Reshaping a minibinder for a staphylococcal cytosolic protein

The target is a cytosolic protein from Staphylococcus, or possibly one domain of it. Its site is formed mostly by helices and loops, with aromatic and aliphatic side chains among charged ones.

Target sequence: MIDKIASYILNIDKLENRTERRRLTKLLDTIAFDVPVQYQCIKIKQSYYLRVQLPKRALPYFVSLLSFHRFSIYQLVRTQQVHTLTPIQELSAHEQHYELVIDGLTDPFIKDKVIDILAEFQSEHLIYTFSQHRLKVTTRPNVMMKLIRTLATRHIDIYYASRPQHTHQQTYIS

Starting binder, 78 residues: MLSSRQLYRLRNRLLEEFMDAFNDYRRAHGHFHHHHHDDDGDDDVEEAYRYFLTIYLKKLFPIYIYFRDDDDDDDDDN

Predicted starting complex, target first:
């Protein structure tokens, strides 16, 4: 029961380090996926990212796998949204605005678990609001990476994590 | 097919079992590692973590892939 293949880009900290890129690819090479998974470290300008092609339902497993293996994911987007990525070397320590799309967030049980996780970040000056299946946060980049890791390792399913999407701009699709 | 909260509960039950198994290993070997006070003990703990993690992730994979309903309301290409 395999879905259509979708393409994603993960912005992962420390991929400028060749040893870290090797650790990432060696890990993924050892995983026996029973579904089609293609992955490649790509370089855009002077920054490295992980591009992955896999069934959409496999994405949260992939994110959880990387997080348990202690890769620090900063952003996760569809390949079409690559322009919303911020190169790791351009990050400042200042607070940024983020949006996460979380599957099941409209279920109050799941939302309560996410709120419990967010409460663990109380000392980190994390500001958040919910809007249906989206979580908007304002926090520092290093805290954002910790949040994604905590969510993913507690099996909260993330399908997007980057800048807030524009709500007053739209692309007509006919 | 499992609902979002059923998937969460199942996966987190397995997570708890994984952490319990790893913590049982740490307790069985933790006193000796602390008394050795060297960095080599941390490598043994890390290797054990990866061993238990590998088993855990293999158990999780079917839950993500085969128990999840992805045909209901996906963003399709129209």
């Amino acid at each position: 029961m395999i879905d259509k293949i979708a393409s994603y880009i993960l912005n992962i900290d420390k991929l400028e380090n060749r040893t870290e890129r090797r650790r990432l690819t060696k890990l993924l090479d050892t995983i026996a996926f029973d579904v089609p998974v293609q992955y490649q470290c790509i370089k855009i300008k002077q920054s490295y990212y992980l591009r992955v092609q896999l069934p959409k339902r496999a994405l949260p497993y992939f994110v959880s796998l990387l997080s348990f293996h202690r890769f620090s994911i900063y952003q996760l987007v569809r390949t079409q949204q690559v322009h919303t990525l911020t190169p790791i070397q351009e990050l400042s320590a200042h607070e940024q605005h983020y949006e996460l799309v979380i599957d099941g967030l409209t279920d109050p049980f799941i939302k309560d678990k996410v709120i419990d996780i967010l409460a663990e970040f109380q000392s980190e000056h994390l500001i958040y609001t919910f809007s249906q299946h989206r979580l908007k946060v304002t926090t520092r980049p290093n805290v954002m990476m910790k949040l994604i890791r905590t969510l993913a390792t507690r099996h909260i399913d993330i399908y997007y994590a980057s800048r807030p999407q524009h709500t007053h701009q739209q692309t007509y699709i006919s | 097919m499992l609902s979002s909260r059923q998937l969460y509960r199942l996966r987190n039950r397995l997570l708890e079992e994984f952490m319990d198994a790893f913590n049982d290993y740490r307790r069985a070997h933790g006193h000796f590692h602390h008394h050795h006070h060297d960095d080599d003990g941390d490598d043994d703990v890390e290797e054990a973590y990866r061993y238990f993690l590998t088993i855990y992730l293999k158990k999780l994979f079917p839950i993500y892939i085969y128990f999840r309903d992805d045909d209901d309301d996906d963003d399709d290409d129209n």

All structures and changes in binding here come from computation, not experiment. The binder meets the target mainly through two helices. Each mutant carries several swaps in the baseline, the best binder so far.

Is the N12S, Y56N mutant a stronger binder?

Prediction: No, it is far weaker. Binder Asn12, in helix 1, hydrogen-bonds to the backbone of target Arg154, whereas serine only grazes target His155. Binder Tyr56, in helix 2, lies against target Phe68 and hydrogen-bonds to His155, while asparagine holds neither. Both replacements seem too short.

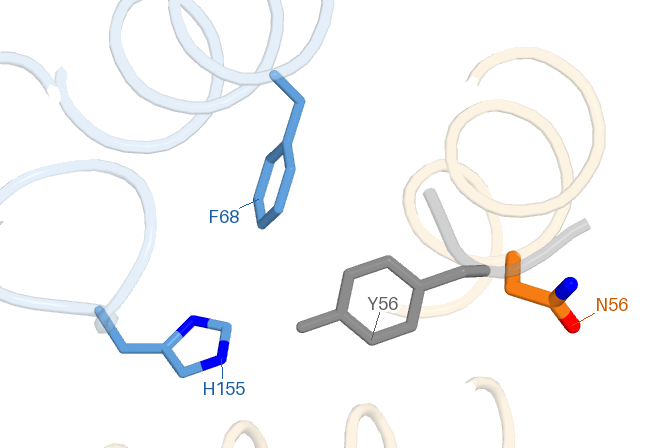
Y56N beside target Phe68 and His155, with the old side chain gray, the new one orange and target residues blue. In every panel, a dashed line is a polar contact in that particular model; some don't hold up in repeat predictions, and the text doesn't count them.

Should F32D, Y49R, Y56M bind worse than the baseline?

Prediction: Yes, far worse, with no reliable placement on the target. Binder Phe32, in a loop, has no lasting contact to lose, but Tyr49 and Tyr56 in helix 2 hydrogen-bond to the target's Phe68 backbone and His155 respectively. No single swap can be blamed.

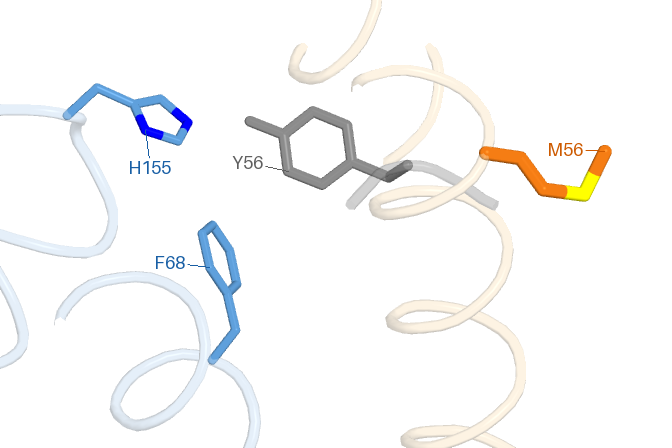
Y56M overlaid on the baseline pose, near target Phe68 and His155.

What do I65T and Y66R do to the interaction?

Prediction: They loosen it. Late in helix 2, binder Ile65 rests on target Arg57 and Ala58; threonine instead meets target Val35 and makes a backbone hydrogen bond to Arg57. Binder position 66 loses a faint touch on target Asp34. These contacts do not clearly explain the decline.

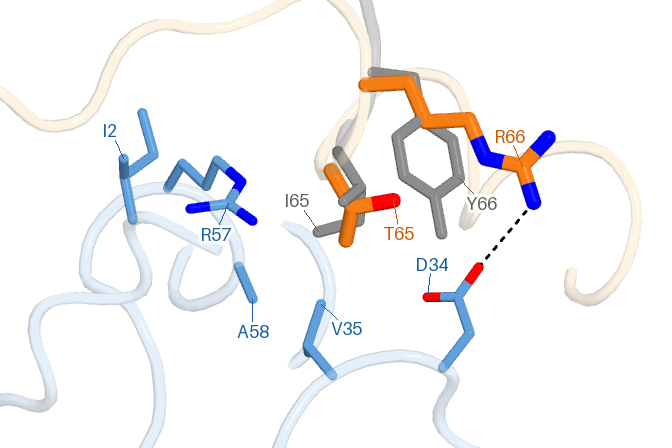
I65T and Y66R with target Asp34, Val35, Arg57 and Ala58.

Is it true that S4E, E46Q, Y49E would impair recognition of the target?

Prediction: True, severely, and the binding mode becomes uncertain. Binder Ser4, in helix 1, sits near target Asp103, which might repel a glutamate. The helix 2 swaps remove the charge that pairs with target Arg70 and the ring that leans on it.

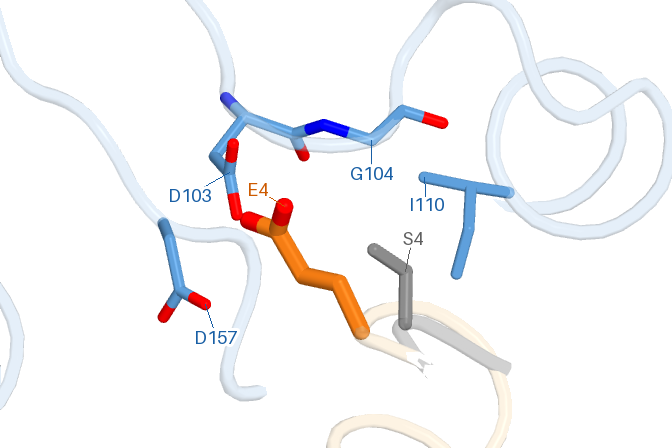
S4E overlaid on the baseline pose, near target Asp103, Gly104, Ile110 and Asp157.

What is the expected outcome of Y56L, R68K, D74E?

Prediction: Probably much diminished binding, with no dependable complex to inspect. In the binder's tail, Arg68 forms salt bridges with target Asp103 and Asp157, which lysine may not reproduce, while Asp74 has no stable partner. Leucine also cannot supply binder Tyr56's hydrogen bond.

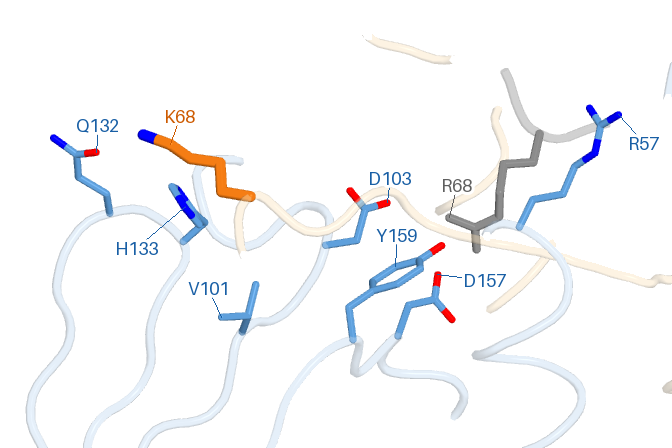
R68K overlaid on the baseline pose, near target Arg57, Asp103 and Asp157.

Would Y8E, N12G, Y64T be a gain or a loss?

Prediction: A large loss, leaving the new contacts unknown. Binder Tyr8, in helix 1, nestles among target Phe109, Ile110, Lys113 and Ile156, a largely nonpolar setting likely to disfavor glutamate. Binder Tyr64, in helix 2, covers target Pro60 and Tyr61, which threonine may not reach. Glycine could also destabilize helix 1.

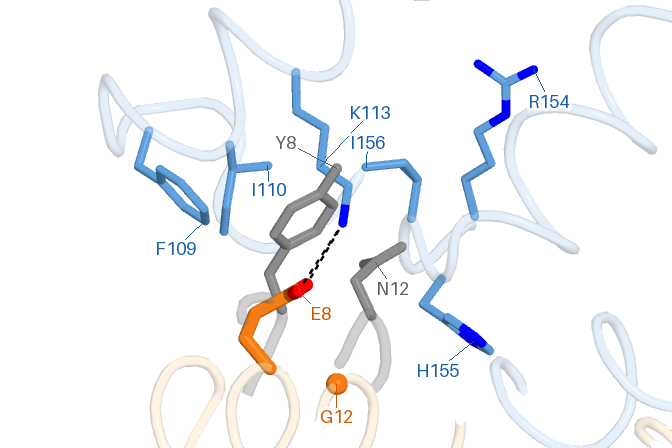
Y8E and N12G with target Phe109, Ile110, Lys113, Arg154 and Ile156.

Is the N12L, L15H, Y49R mutant a stronger binder?

Prediction: Yes, stronger, and it becomes the baseline. Binder position 12 trades its hydrogen bond for packing against target His155. Nearby, binder His15 keeps the contact with target Phe68 and adds His155, which binder Tyr8 now also reaches. This packing may outweigh the costs: binder Tyr56 loses its hydrogen bond, and Arg49 gives up tyrosine's contacts while bringing positive charge near target Arg70.

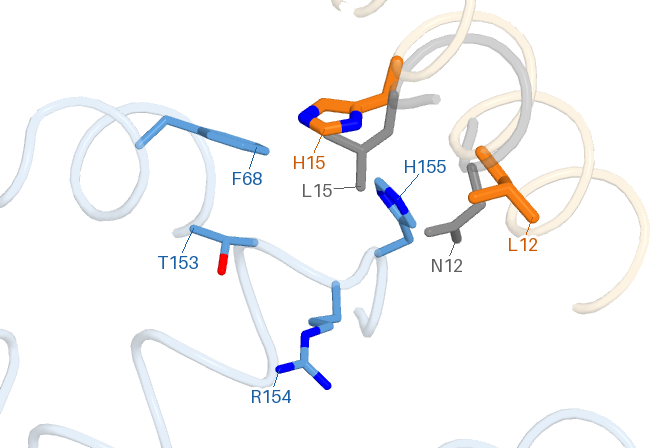
L15H and N12L with target Phe68, Thr153, Arg154 and His155.

Should E46K, L57F, R68D bind worse than this baseline?

Prediction: Yes, worse, and the binder shifts. In helix 2, binder Phe57 keeps leucine's contacts with target Tyr61 and Leu65 and adds Ser64 and Phe68. However, R68D breaks the salt bridge to target Asp103, and E46K ends a slight contact with target Arg70. The charge reversals may cost more than the ring provides.

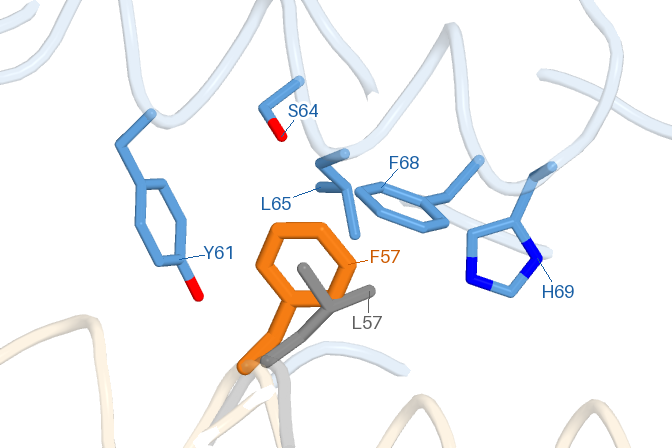
L57F with target Tyr61, Ser64, Leu65, Phe68 and His69.

What do Y8R, R68L and D73E do to the interaction?

Prediction: They loosen it greatly, and no convincing arrangement emerges. Arginine probably fits poorly where binder Tyr8 meets target Phe109 and Ile110, and leucine cannot form a salt bridge with target Asp103. Binder Asp73, in the tail, has no regular contact to begin with.

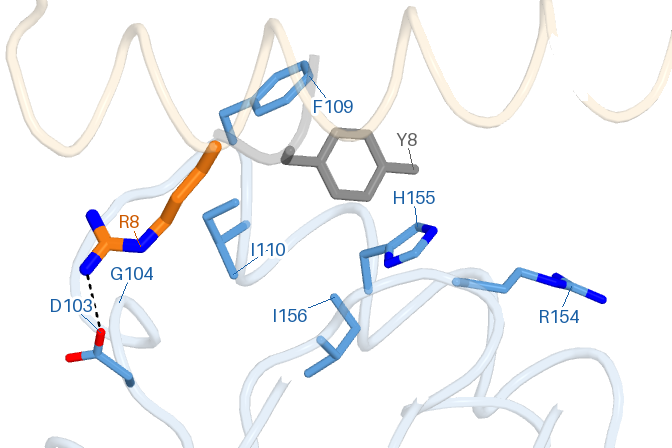
Y8R with target Phe109, Ile110, His155 and Ile156.

Is it true that F61L with I65M would impair recognition?

Prediction: True, recognition suffers. Binder Phe61, in helix 2, touches target Phe33, Val35 and Tyr61, and leucine loses Phe33. Binder Met65 keeps isoleucine's contacts and extends over target Pro55, Arg57 and Ala58, so a longer reach does not guarantee a better result.

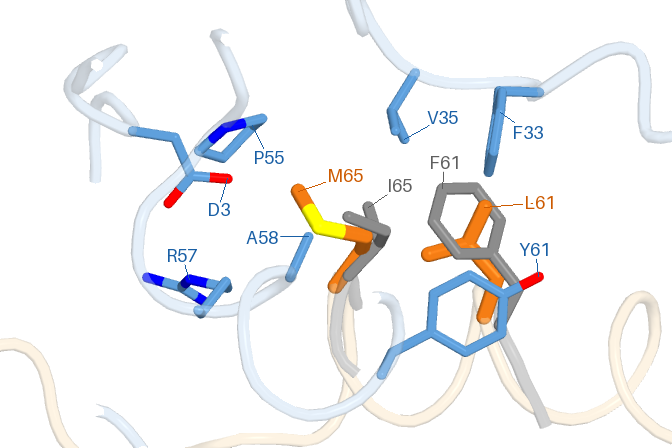
I65M and F61L with target Phe33, Val35, Pro55, Arg57 and Tyr61.

What is the expected outcome of R11K, F61L, I65M?

Prediction: Probably unchanged binding, so the baseline stays. In helix 1, binder Lys11 retains arginine's salt bridge to target Asp157, but hydrogen-bonds to the target's His155 backbone instead of Ser64 and the Ala152 backbone. Binder Leu61 now reaches target Phe33. Only R11K separates this mutant from the previous one, so lysine appears to offset the other swaps.

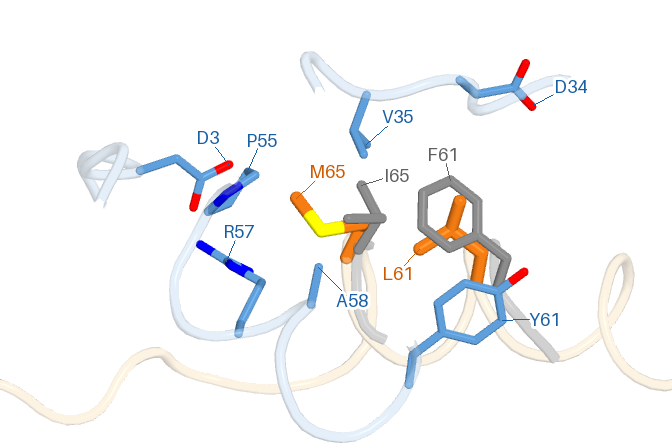
I65M and F61L with target Asp34, Val35, Pro55, Arg57 and Tyr61.

Would R5F with R49A be a gain or a loss?

Prediction: A large loss, without a trustworthy bound structure. Binder Arg5, in helix 1, lies on target Phe109 and forms a salt bridge with Asp107 that phenylalanine cannot make. R49A removes a like charge near target Arg70, but any relief is apparently insufficient.

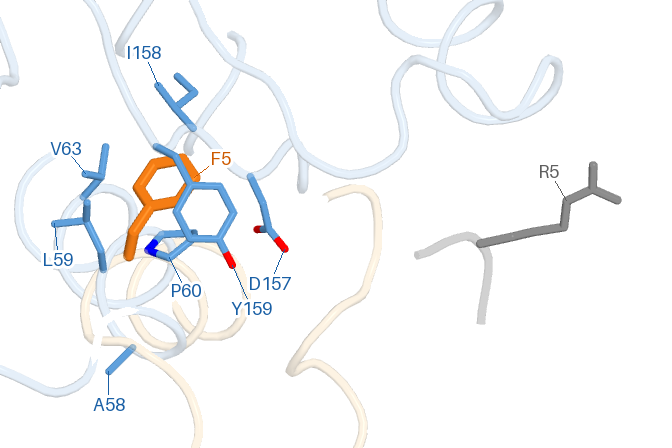
R5F overlaid on the baseline pose, with target Ala58, Pro60, Val63, Asp157 and Tyr159.

Is the R11K, L57F mutant a stronger binder?

Prediction: Yes, stronger, and both swaps join the baseline. Binder Lys11 again engages target Asp157 and the His155 backbone. Binder Phe57 spreads across target Tyr61, Ser64, Leu65 and Phe68, plausibly filling this largely hydrophobic surface better than leucine. Binder Arg49 also gains a hydrogen bond to the target's Phe68 backbone. The earlier setback with L57F therefore probably reflects its companion swaps.

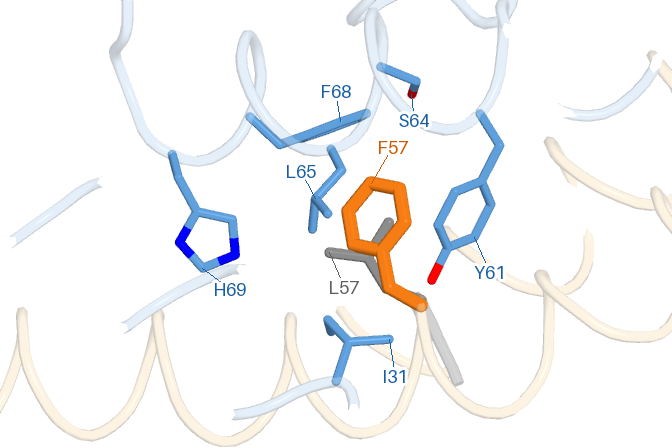
L57F with target Ile31, Tyr61, Ser64, Leu65 and Phe68.

Should S4Y, I55V, R68Y bind worse than this baseline?

Prediction: Yes, worse. Binder Tyr4 keeps serine's hydrogen bond to target Asp103 and adds Gly104 and Ile110, while binder position 55, in helix 2, stays off the interface. Binder Tyr68 rests on target Arg57 instead of pairing with Asp103, and binder Asp70 loses its salt bridge to that arginine. The missing charge pairs are a likely cause.

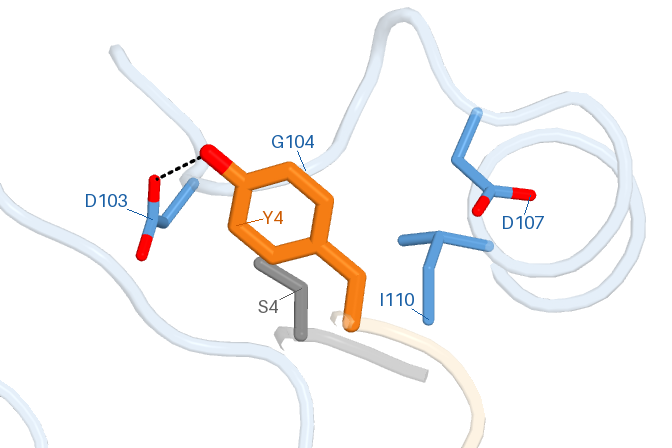
S4Y with target Asp103, Gly104, Asp107 and Ile110.

What do Y8K, R50F and Y64A do to the interaction?

Prediction: They loosen it sharply, leaving the binder's position unresolved. Binder Tyr8's well-packed ring disappears, as does Tyr64, which touches target Tyr61 and hydrogen-bonds to Asp157. Those losses plausibly matter, though replacing binder Arg50, in helix 2 against target His69, may contribute.

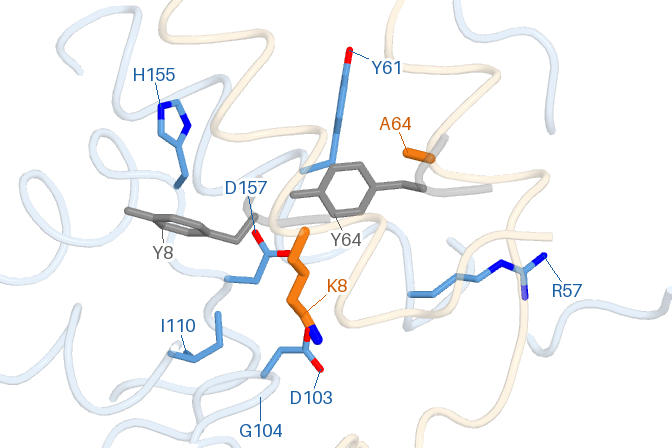
Y8K and Y64A overlaid on the baseline pose, near target Tyr61, Ile110, His155 and Asp157.

Is it true that R9E, F57L, F61E would impair recognition?

Prediction: True, it is impaired, and the binder moves. Binder Glu61 hydrogen-bonds to the backbone of target Asp34 but sits near its negative charge and loses Val35, probably a poor trade. Binder Leu57 covers less than phenylalanine. In helix 1, binder position 9 still touches target Phe109, but Arg5 loses its salt bridge to target Asp107.

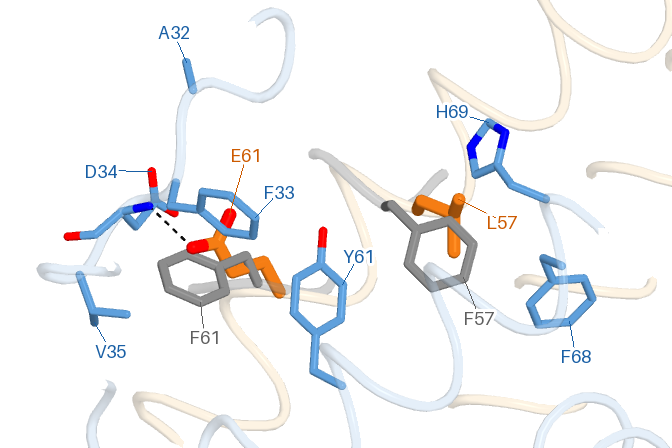
F61E and F57L with target Phe33, Asp34, Val35, Tyr61 and Phe68.

What is the expected outcome of R50E with I65M?

Prediction: Probably unchanged binding, and neither swap is kept. Binder Glu50 leans on target His69 as arginine does, suggesting that charge matters little there. Binder Met65 exchanges target Val35 for Pro55 and preserves the backbone hydrogen bond to Arg57.

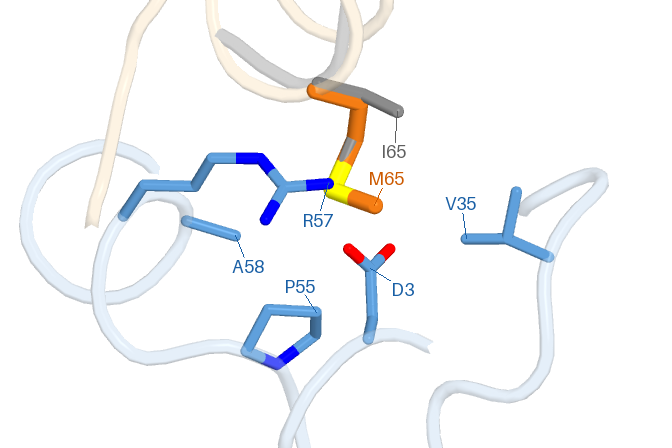
I65M with target Val35, Pro55, Arg57 and Ala58.

Would S4Y with Y56M be a gain or a loss?

Prediction: Neither, so the baseline stands. Binder Tyr4 adds contacts with target Gly104, Asp107 and Ile110, but binder Arg5 loses its salt bridge, perhaps cancelling the benefit. Binder Tyr56 by now only brushes target His155, which may explain why methionine, resting on target Phe68, is tolerated.

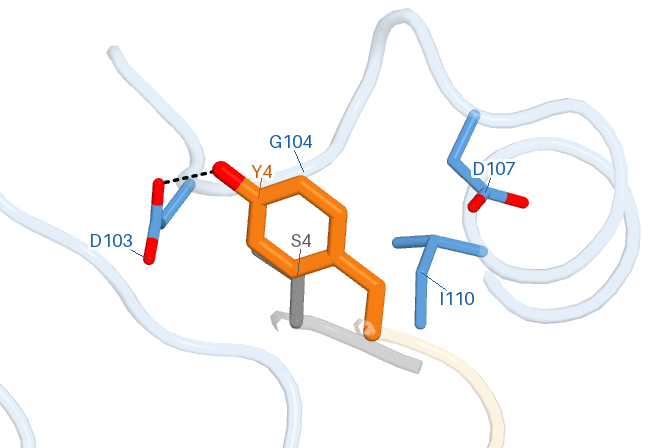
S4Y beside target Asp103, Gly104, Asp107 and Ile110.

The best design overall carries R11K, N12L, L15H, Y49R and L57F, and is predicted to bind far better than the start.

Final sequence: MLSSRQLYRLKLRLHEEFMDAFNDYRRAHGHFHHHHHDDDGDDDVEEARRYFLTIYFKKLFPIYIYFRDDDDDDDDDN

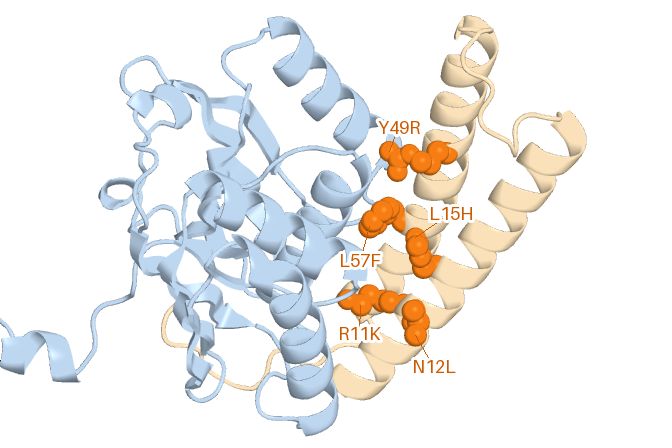
The final complex, with the target pale blue, the binder pale orange and side chains that differ from the start as orange spheres.

On binder helix 1, the predictions favor Tyr8 against target Phe109, Ile110 and Ile156, with Leu12 and His15 gathered around target His155. On helix 2, they favor aromatic rings at 57, 61 and 64, covering the target surface around Phe33, Tyr61 and Phe68. They also favor positive side chains facing the target's aspartates: binder Arg5 for Asp107, Lys11 for Asp157 and Arg68 for Asp103. Binder positions 4, 50, 56 and 65 appear to accept some changes without a net gain.

Because swaps come in groups, most of these preferences are inferred. The predictions argue against putting a charge at binder position 8, putting an acid at 4 or 61 beside the target's aspartates, shrinking Tyr64, or replacing Arg5 or Arg68.